Designing a nanobody against a bacterial HEPN domain-containing protein

The target is a bacterial HEPN domain-containing protein: MTSAYDRWSEQAHYDLKTAQAMMESGRYLYVLFCCQQSVEKMLKALIAQRTQEFPPRLHNLIRLADAAGIKLEEDMADFLRELSAYYIQTRYPEEIADLSSQVKDRAAQEILTKTEGVILWLSSMK

The starting nanobody, numbered sequentially along its chain, is the first template: QVQLQESGGGLVQAGDSLRLSCTTSGSIFSSNAMGWFRQAPGEEREFGASISRRGSTLYADSVKGRFTISRDNAKNTVYLQMNSLKAEDTAVYYCAAARLLFVIRPSDADYWGQGTQVTVSS

Modelled complex:
């Protein structure tokens, strides 16, 4: 039977691959959403491993990192706050129009690249 | 233009240690994650290690536990301490910088050094 860590981690990597596919398809808002989801699930994998309990039902990545006992340097915390905000903004139609005008090819690619680094870094903490 | 300058490569025996240095301008150093990549003959450039602006570190599995990346902000210098060297560590080692949290792929790097040769004989 696969561990809770393995189940959450596999879903996190699935979401990261989905973000990459959305980048190739030019679906930049979905890149943001999938990047946030990938980090959320990787943090939940670490929480499940370290606490042996079901992770909190949260989308706030800073609170999840804290629940996992992970200390974040300032730049990493800033990025996770940014991703948390994109999750909220991509869920509401009135925010989508504003976000869509701001997030284009280069911005989405930068977010994806930073997310890949975060996922690899969180995975190294297993 | 502004460049990254590696030093410290050379010929060593398996099991030896070697310390690489990469020096750059203060503006590149303060604004970027730094990293080390390596390229063996006939191979693509591969990730070795990266250090964030604030000192968080990340390592490729093949070097984890043997290599240590560090940065000295006063000297605008990043180091790679390589211990327990193996023949398969033979490569040209490149310093890289990127305006990212980590620099983990060659395509992500904004700046490259010229490379320094490390050769490990058995």

Every structure and binding outcome here is a computed prediction, not an experimental measurement.

How do Ser56Lys and Arg105Tyr affect affinity? In the binder, CDR2's Ser56 hydrogen-bonds to target Glu73, while CDR3's Arg105 hydrogen-bonds to target Thr113 and forms a salt bridge with Glu116. Predicted affinity falls sharply, and no reliable binding pose emerges. Tyrosine cannot replace arginine's positive charge, which may contribute, but either mutation could be responsible.

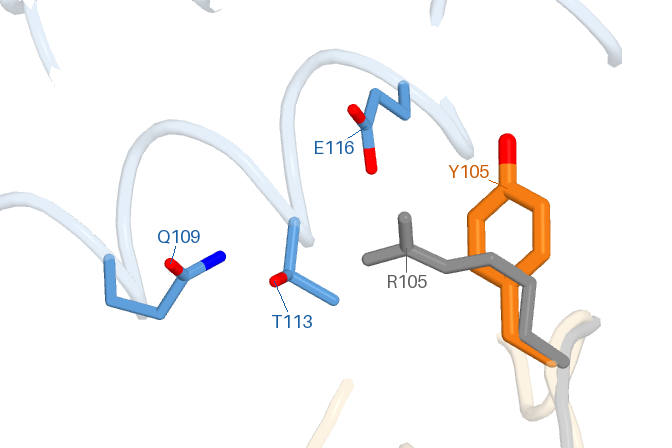
Arg105Tyr overlaid on the template's pose, with the old side chain gray, the new one orange and target Gln109, Thr113 and Glu116 blue. Throughout, dashed lines are the polar contacts of just the one model drawn; some don't hold up in repeat predictions, and the text doesn't count them.

Would Arg54Leu and Thr57Val make the nanobody bind any differently? In CDR2, Arg54 rests against target Glu73 and pairs with Glu74, while Thr57 grazes target Trp121. Yes, it is predicted to bind far more weakly, and its placement becomes uncertain. Leucine may be an unsuitably greasy neighbor for these acidic residues.

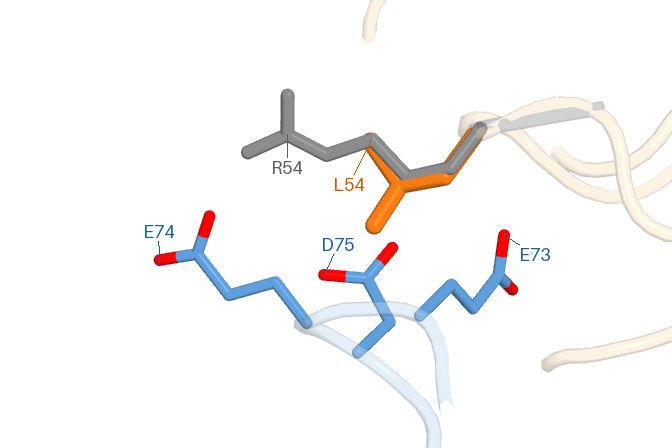
Arg54Leu overlaid on the template's pose, beside target Glu73, Glu74 and Asp75.

Is the binder improved by Leu58Val and Phe102Val? Leu58 in CDR2 lies against target Leu120 and Trp121, and Phe102 in CDR3 covers target Met76, Gly117 and Trp121. It appears not; predicted binding is much worse, with no convincing complex. Two smaller side chains probably leave this hydrophobic helical surface poorly covered.

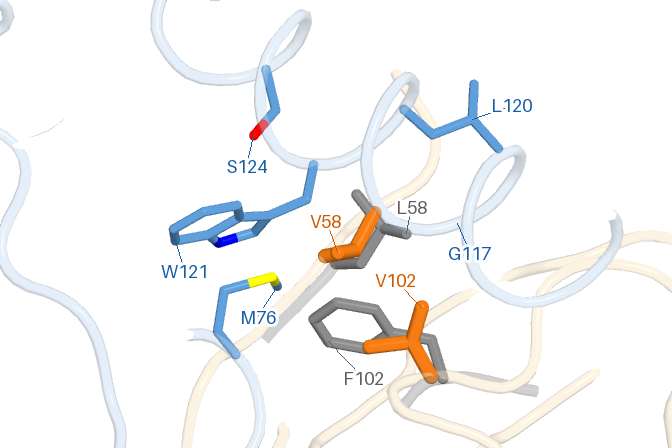
Leu58Val and Phe102Val with target Met76, Gly117, Leu120, Trp121 and Ser124.

Is it true that Gly55Ser and Leu58Met change binding very little? Gly55 in CDR2 only brushes target Glu73, while Leu58 meets target Leu120 and Trp121. No, computed binding deteriorates greatly, leaving no dependable pose. Serine may restrict a turn that needs glycine's flexibility, or methionine may fit less snugly than branched leucine.

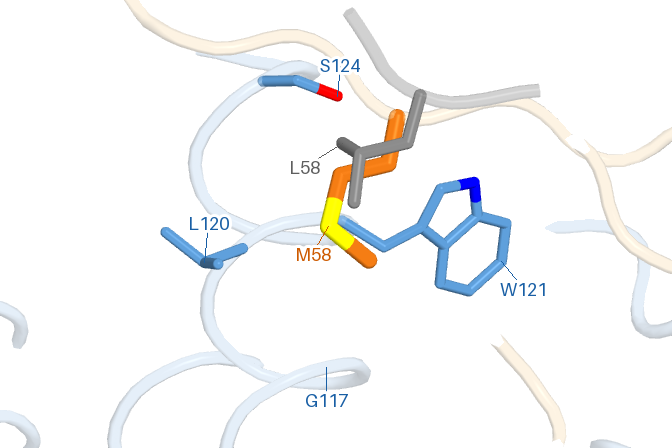
Leu58Met with target Gly117, Leu120, Trp121 and Ser124.

What do Arg54Lys and Leu101Val do to affinity? Arg54 forms a salt bridge with target Glu74, and CDR3's Leu101 nestles among target Asp75, Met76, Phe79 and Lys114. Predicted affinity drops steeply, and the new contacts cannot be assigned. Lysine preserves the charge, so suspicion falls on valine's shorter reach, although its effect is not isolated.

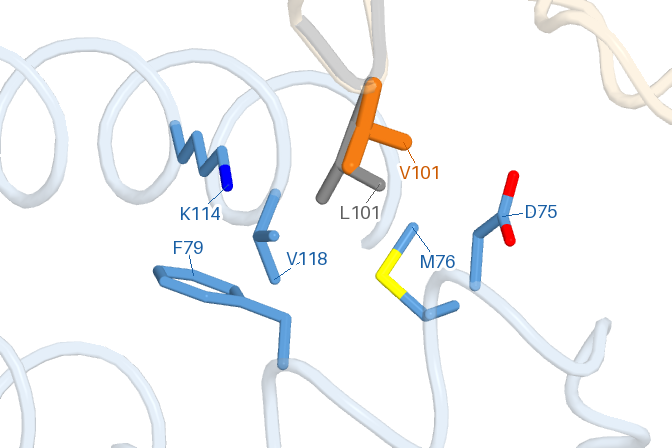
Leu101Val among target Asp75, Met76, Phe79, Lys114 and Val118.

Would binding differ with Ser52Asp and Arg53Gly in CDR2? Ser52 hydrogen-bonds to target Glu73, and Arg53 makes a salt bridge with target Asp75. Yes, it is expected to be far weaker, with no settled pose. Adding a negative charge while removing a positive one plausibly sets the loop against this acidic patch.

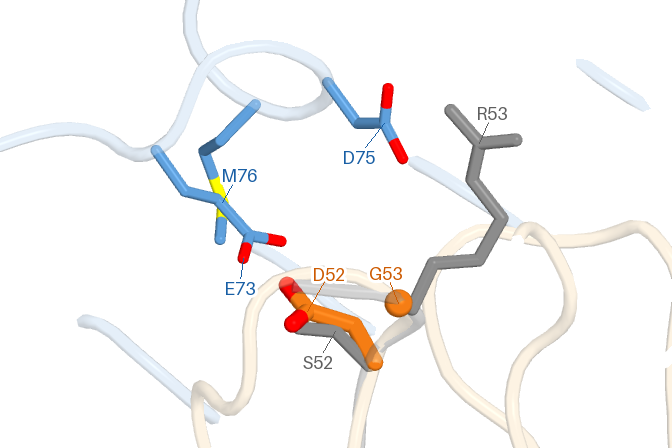
Ser52Asp and Arg53Gly overlaid on the template's pose, near target Glu73, Asp75 and Met76.

Do Leu58Phe and Ile104Pro improve the binder? Leu58 contacts target Leu120 and Trp121, while Ile104 in CDR3 leans on target Glu116 and Leu120. Apparently not; modelled binding worsens greatly, and the nanobody cannot be placed reliably. The ring may crowd position 58, or proline may distort the CDR3 backbone.

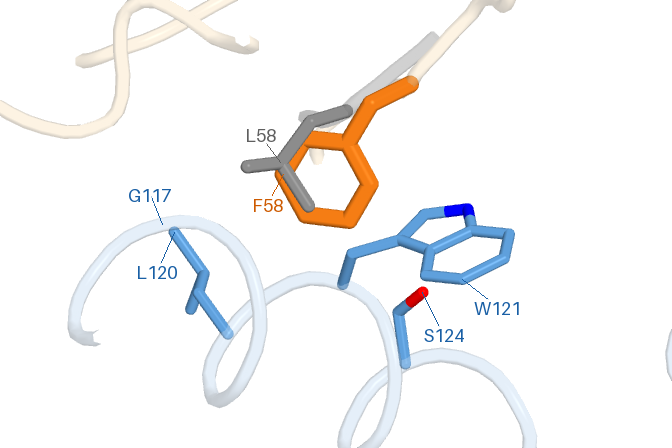
Leu58Phe beside target Gly117, Leu120, Trp121 and Ser124.

True or false: Leu58Glu and Leu100Val make little difference? Leu58 sits against target Leu120 and Trp121, and CDR3's Leu100 against target Thr113. False; predicted binding deteriorates severely, without a trustworthy pose. Burying a carboxylate against hydrophobic residues is a likely cost, while valine's share is unknown.

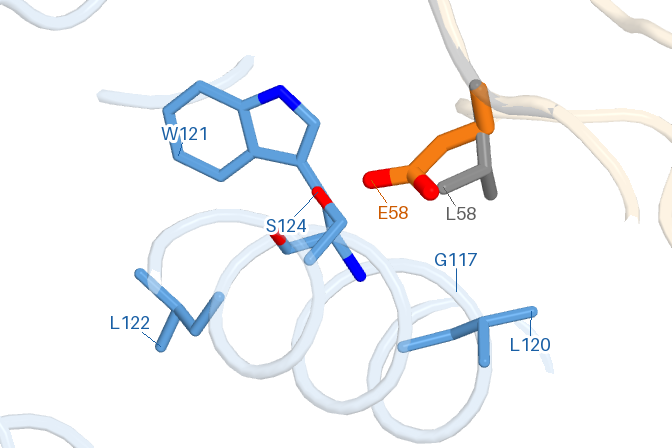
Leu58Glu overlaid on the template's pose, near target Gly117, Leu120, Trp121 and Ser124.

How does affinity respond to Leu101Phe and Ile104Arg? Leu101 occupies the pocket formed by target Asp75, Met76, Phe79 and Lys114, and Ile104 touches target Glu116 and Leu120. There is no discernible effect on predicted affinity, so the starting design remains the template. Phe101 keeps the pocket contacts and also reaches target Val118, while Arg104 retains Leu120 but loses Glu116. A gain may offset a loss, or both mutations may be neutral.

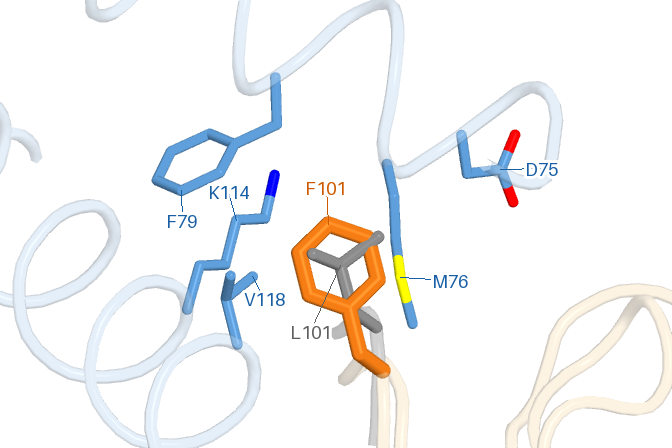
Leu101Phe among target Asp75, Met76, Phe79, Lys114 and Val118.

Would Thr57Val and Arg105Glu alter binding? Thr57 makes only glancing contact with target Trp121, whereas Arg105 bonds with target Thr113 and Glu116. Yes, the variant is predicted to bind much more weakly, in no well-defined position. The charge reversal probably turns attraction to Glu116 into repulsion, though valine may also contribute.

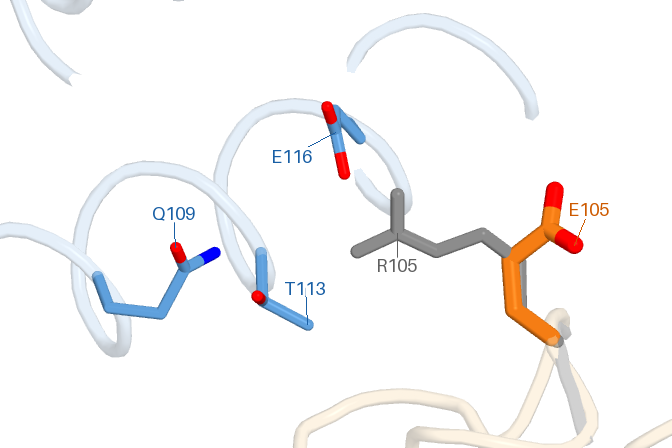
Arg105Glu overlaid on the template's pose, beside target Gln109, Thr113 and Glu116.

Is the nanobody better with Arg99Met and Leu100His in CDR3? Arg99 just reaches target Glu110, and Leu100 rests on target Thr113. It seems not; computed binding is far worse, and the interface is unresolved. Losing a positive charge near Glu110 could matter, as could placing polar histidine at a packing position.

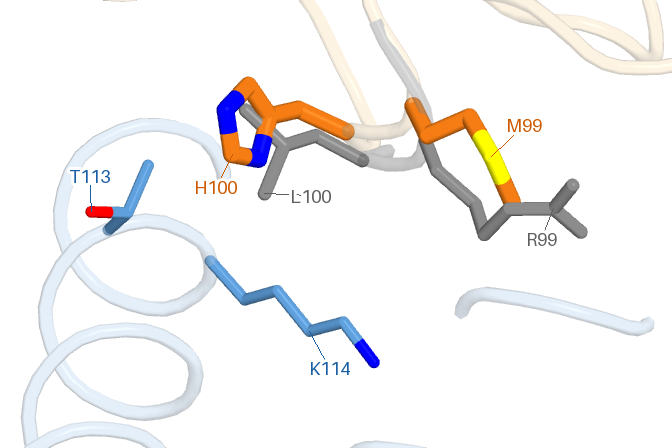
Arg99Met and Leu100His with target Thr113 and Lys114.

Is it true that Leu101Gly and Asp108Gln leave binding much the same? Leu101 fills the pocket around target Met76 and Phe79, while CDR3's Asp108 skims target Thr113. No, predicted binding deteriorates sharply, and no credible pose remains. Glycine presumably empties the pocket and loosens the loop, with the glutamine's role uncertain.

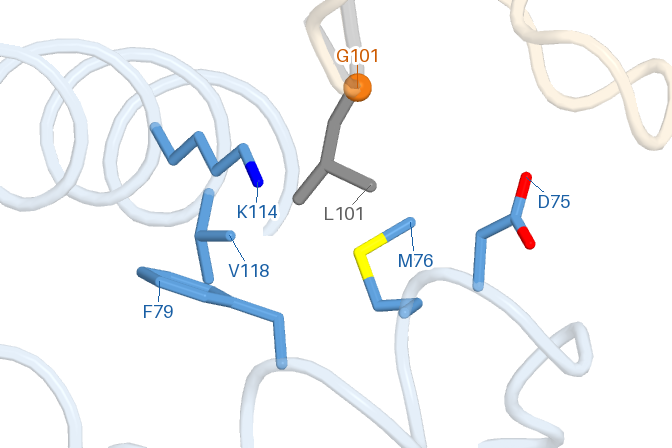
Leu101Gly overlaid on the template's pose, among target Asp75, Met76, Phe79, Lys114 and Val118.

What effect do Arg54Phe and Phe102Leu have on affinity? Arg54 engages target Glu73 and Glu74, and Phe102 lies over target Met76, Gly117 and Trp121. Predicted affinity decreases greatly, with no reliable geometry to inspect. A flat ring may cover the surface at Gly117 better than leucine does, and a hydrophobic ring at 54 may suit its acidic surroundings poorly.

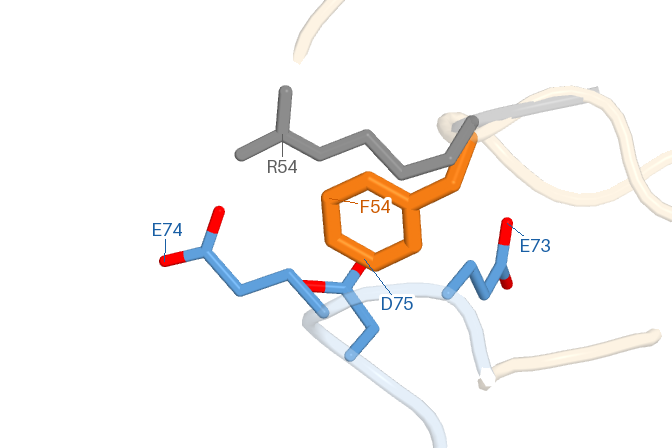
Arg54Phe overlaid on the template's pose, beside target Glu73, Glu74 and Asp75.

Would the nanobody bind differently with Arg54Gly and Ser56Asn? Arg54 lies against target Glu73 and pairs with Glu74, while Ser56 hydrogen-bonds to Glu73. Yes, it is predicted to bind more strongly, and this variant becomes the template. The Gly54 backbone hydrogen-bonds to target Asp75, and Asn56 settles against target Glu73 and Trp121.

Other binder contacts shift too. Ser52 moves its hydrogen bond from Glu73 to Asp75, Arg53 trades its Asp75 salt bridge for a backbone hydrogen bond, and Lys64 gains a hydrogen bond to the backbone of target Ser124. Glycine may let the loop reseat while asparagine adds packing, but neither can be credited alone. The Glu74 salt bridge appears dispensable, so its loss is an unlikely sole explanation for the earlier results at 54.

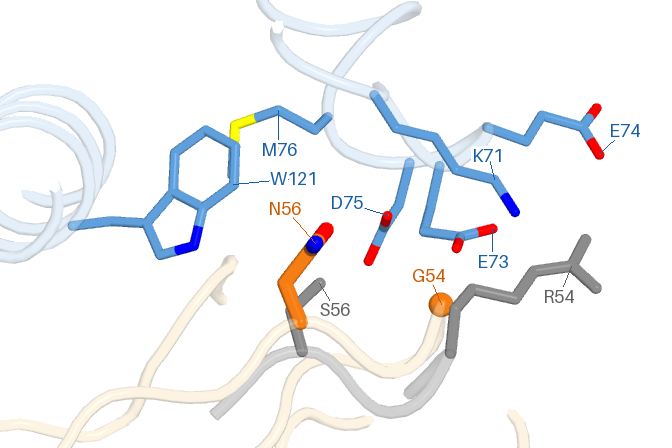
Arg54Gly and Ser56Asn with target Lys71, Glu73, Glu74, Asp75, Met76 and Trp121.

Is this template improved by Leu100Phe and Leu101Phe? Leu100 now touches target Thr113 and Lys114, and Leu101 still contacts target Asp75, Met76, Phe79 and Lys114. It appears so; predicted binding improves, and both mutations join the template. Phe100 lies against target Glu110 and Thr113, while Phe101 adds target Val118 to the existing pocket contacts. In CDR2, Ser52 and the Gly54 backbone switch their hydrogen bonds from Asp75 to Glu73, and Arg53 returns to a salt bridge with Asp75.

The larger rings probably fit the helical surface more fully. However, Phe101 also reaches Val118 alongside Ile104Arg with no net predicted gain, so that contact alone may not explain the result.

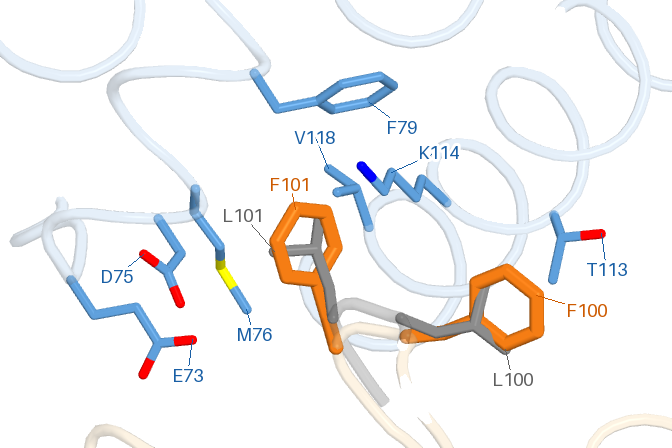
Leu100Phe and Leu101Phe with target Asp75, Met76, Phe79, Thr113, Lys114 and Val118.

True or false: Asn56Trp and Asp108Tyr hardly change binding? In the template, Asn56 hydrogen-bonds to target Glu73 and touches Trp121, while Asp108 scarcely meets target Thr113. False; predicted binding deteriorates greatly. Yet Trp56 keeps both interactions and also presses against Glu73, and Tyr108 contacts Thr113 and hydrogen-bonds to target Glu116. Binder Phe100 and Ile104 even gain contacts with target Lys114 and Glu116, respectively. These contacts do not explain the decline.

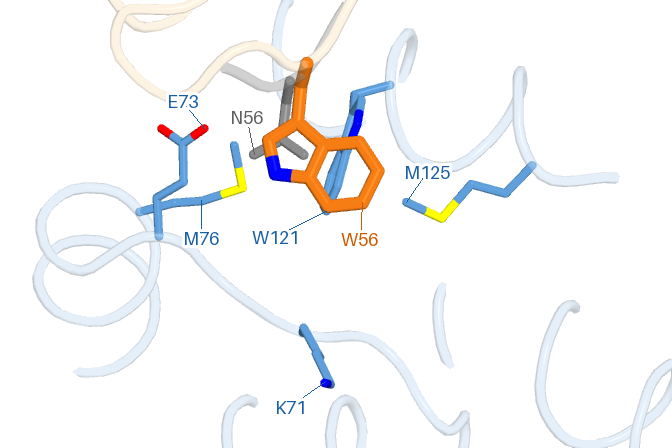
Asn56Trp with target Lys71, Glu73, Met76, Trp121 and Met125.

How do Phe102His and Asp108His affect affinity? Phe102 covers target Met76, Gly117 and Trp121, and Asp108 lies at the edge of the interface by target Thr113. Computed affinity falls steeply, and the pose becomes uncertain. Histidine keeps a ring but is smaller and more polar, probably a poor match for the hydrophobic site at 102, though His108 could share the blame.

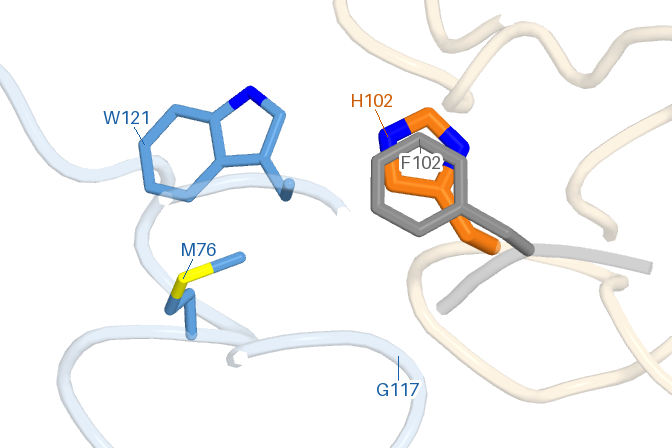
Phe102His against target Met76, Gly117 and Trp121.

Would Ile28Thr and Arg105Ser make any difference to binding? Ile28 in CDR1 has no consistent contact with the target, while Arg105 forms a salt bridge with target Glu116. Yes, predicted binding is weaker, and the template is kept. Neither new residue holds a stable contact, making the lost salt bridge the likelier cause, although an indirect effect from CDR1 is possible.

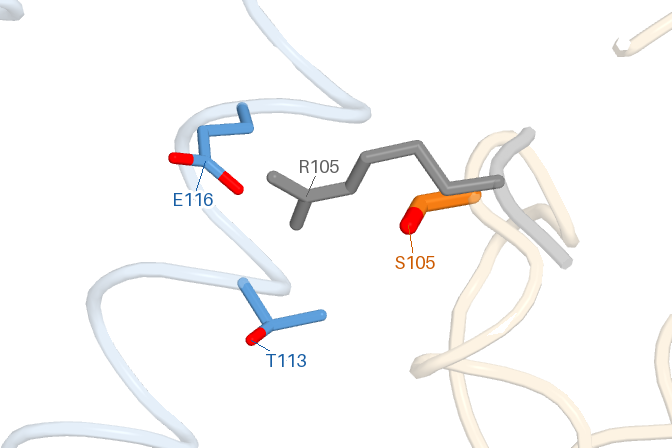
Arg105Ser beside target Thr113 and Glu116.

Which design comes out best? It carries Arg54Gly, Ser56Asn, Leu100Phe and Leu101Phe, has a confidently modelled interface, and is predicted to bind far better than the starting nanobody: QVQLQESGGGLVQAGDSLRLSCTTSGSIFSSNAMGWFRQAPGEEREFGASISRGGNTLYADSVKGRFTISRDNAKNTVYLQMNSLKAEDTAVYYCAAARFFFVIRPSDADYWGQGTQVTVSS

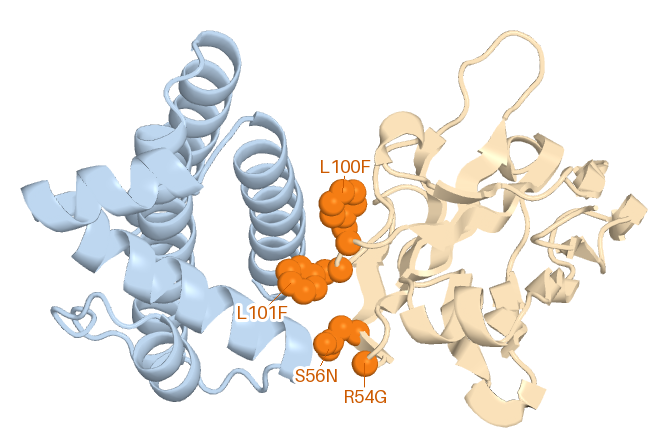
The whole final complex, with the target pale blue, the binder pale orange and the side chains that differ from the start as orange spheres.

What does this target want from a binder? The predictions favor a hydrophobic center laid across its helices. Binder Phe101 fills the pocket around target Met76, Phe79 and Val118, Phe102 covers target Gly117 and Trp121, and Phe100 rests by target Thr113. Binder Leu58 and Ile104 both meet target Leu120, with Leu58 also touching Trp121.

Around this center, they favor partners for the target's acidic residues. Binder Arg53, Arg99 and Arg105 pair with target Asp75, Glu110 and Glu116, respectively, while compact Ser52, Gly54 and Asn56 supply hydrogen bonds to target Glu73.

The predictions disfavor variants that shrink binder position 101 or 102, replace Leu58, put proline at 104, place lysine or tryptophan at 56, make CDR2 more acidic at 52 and 53, or remove the positive charge at 105. Because all the mutations come in pairs, these preferences for single positions remain inferences.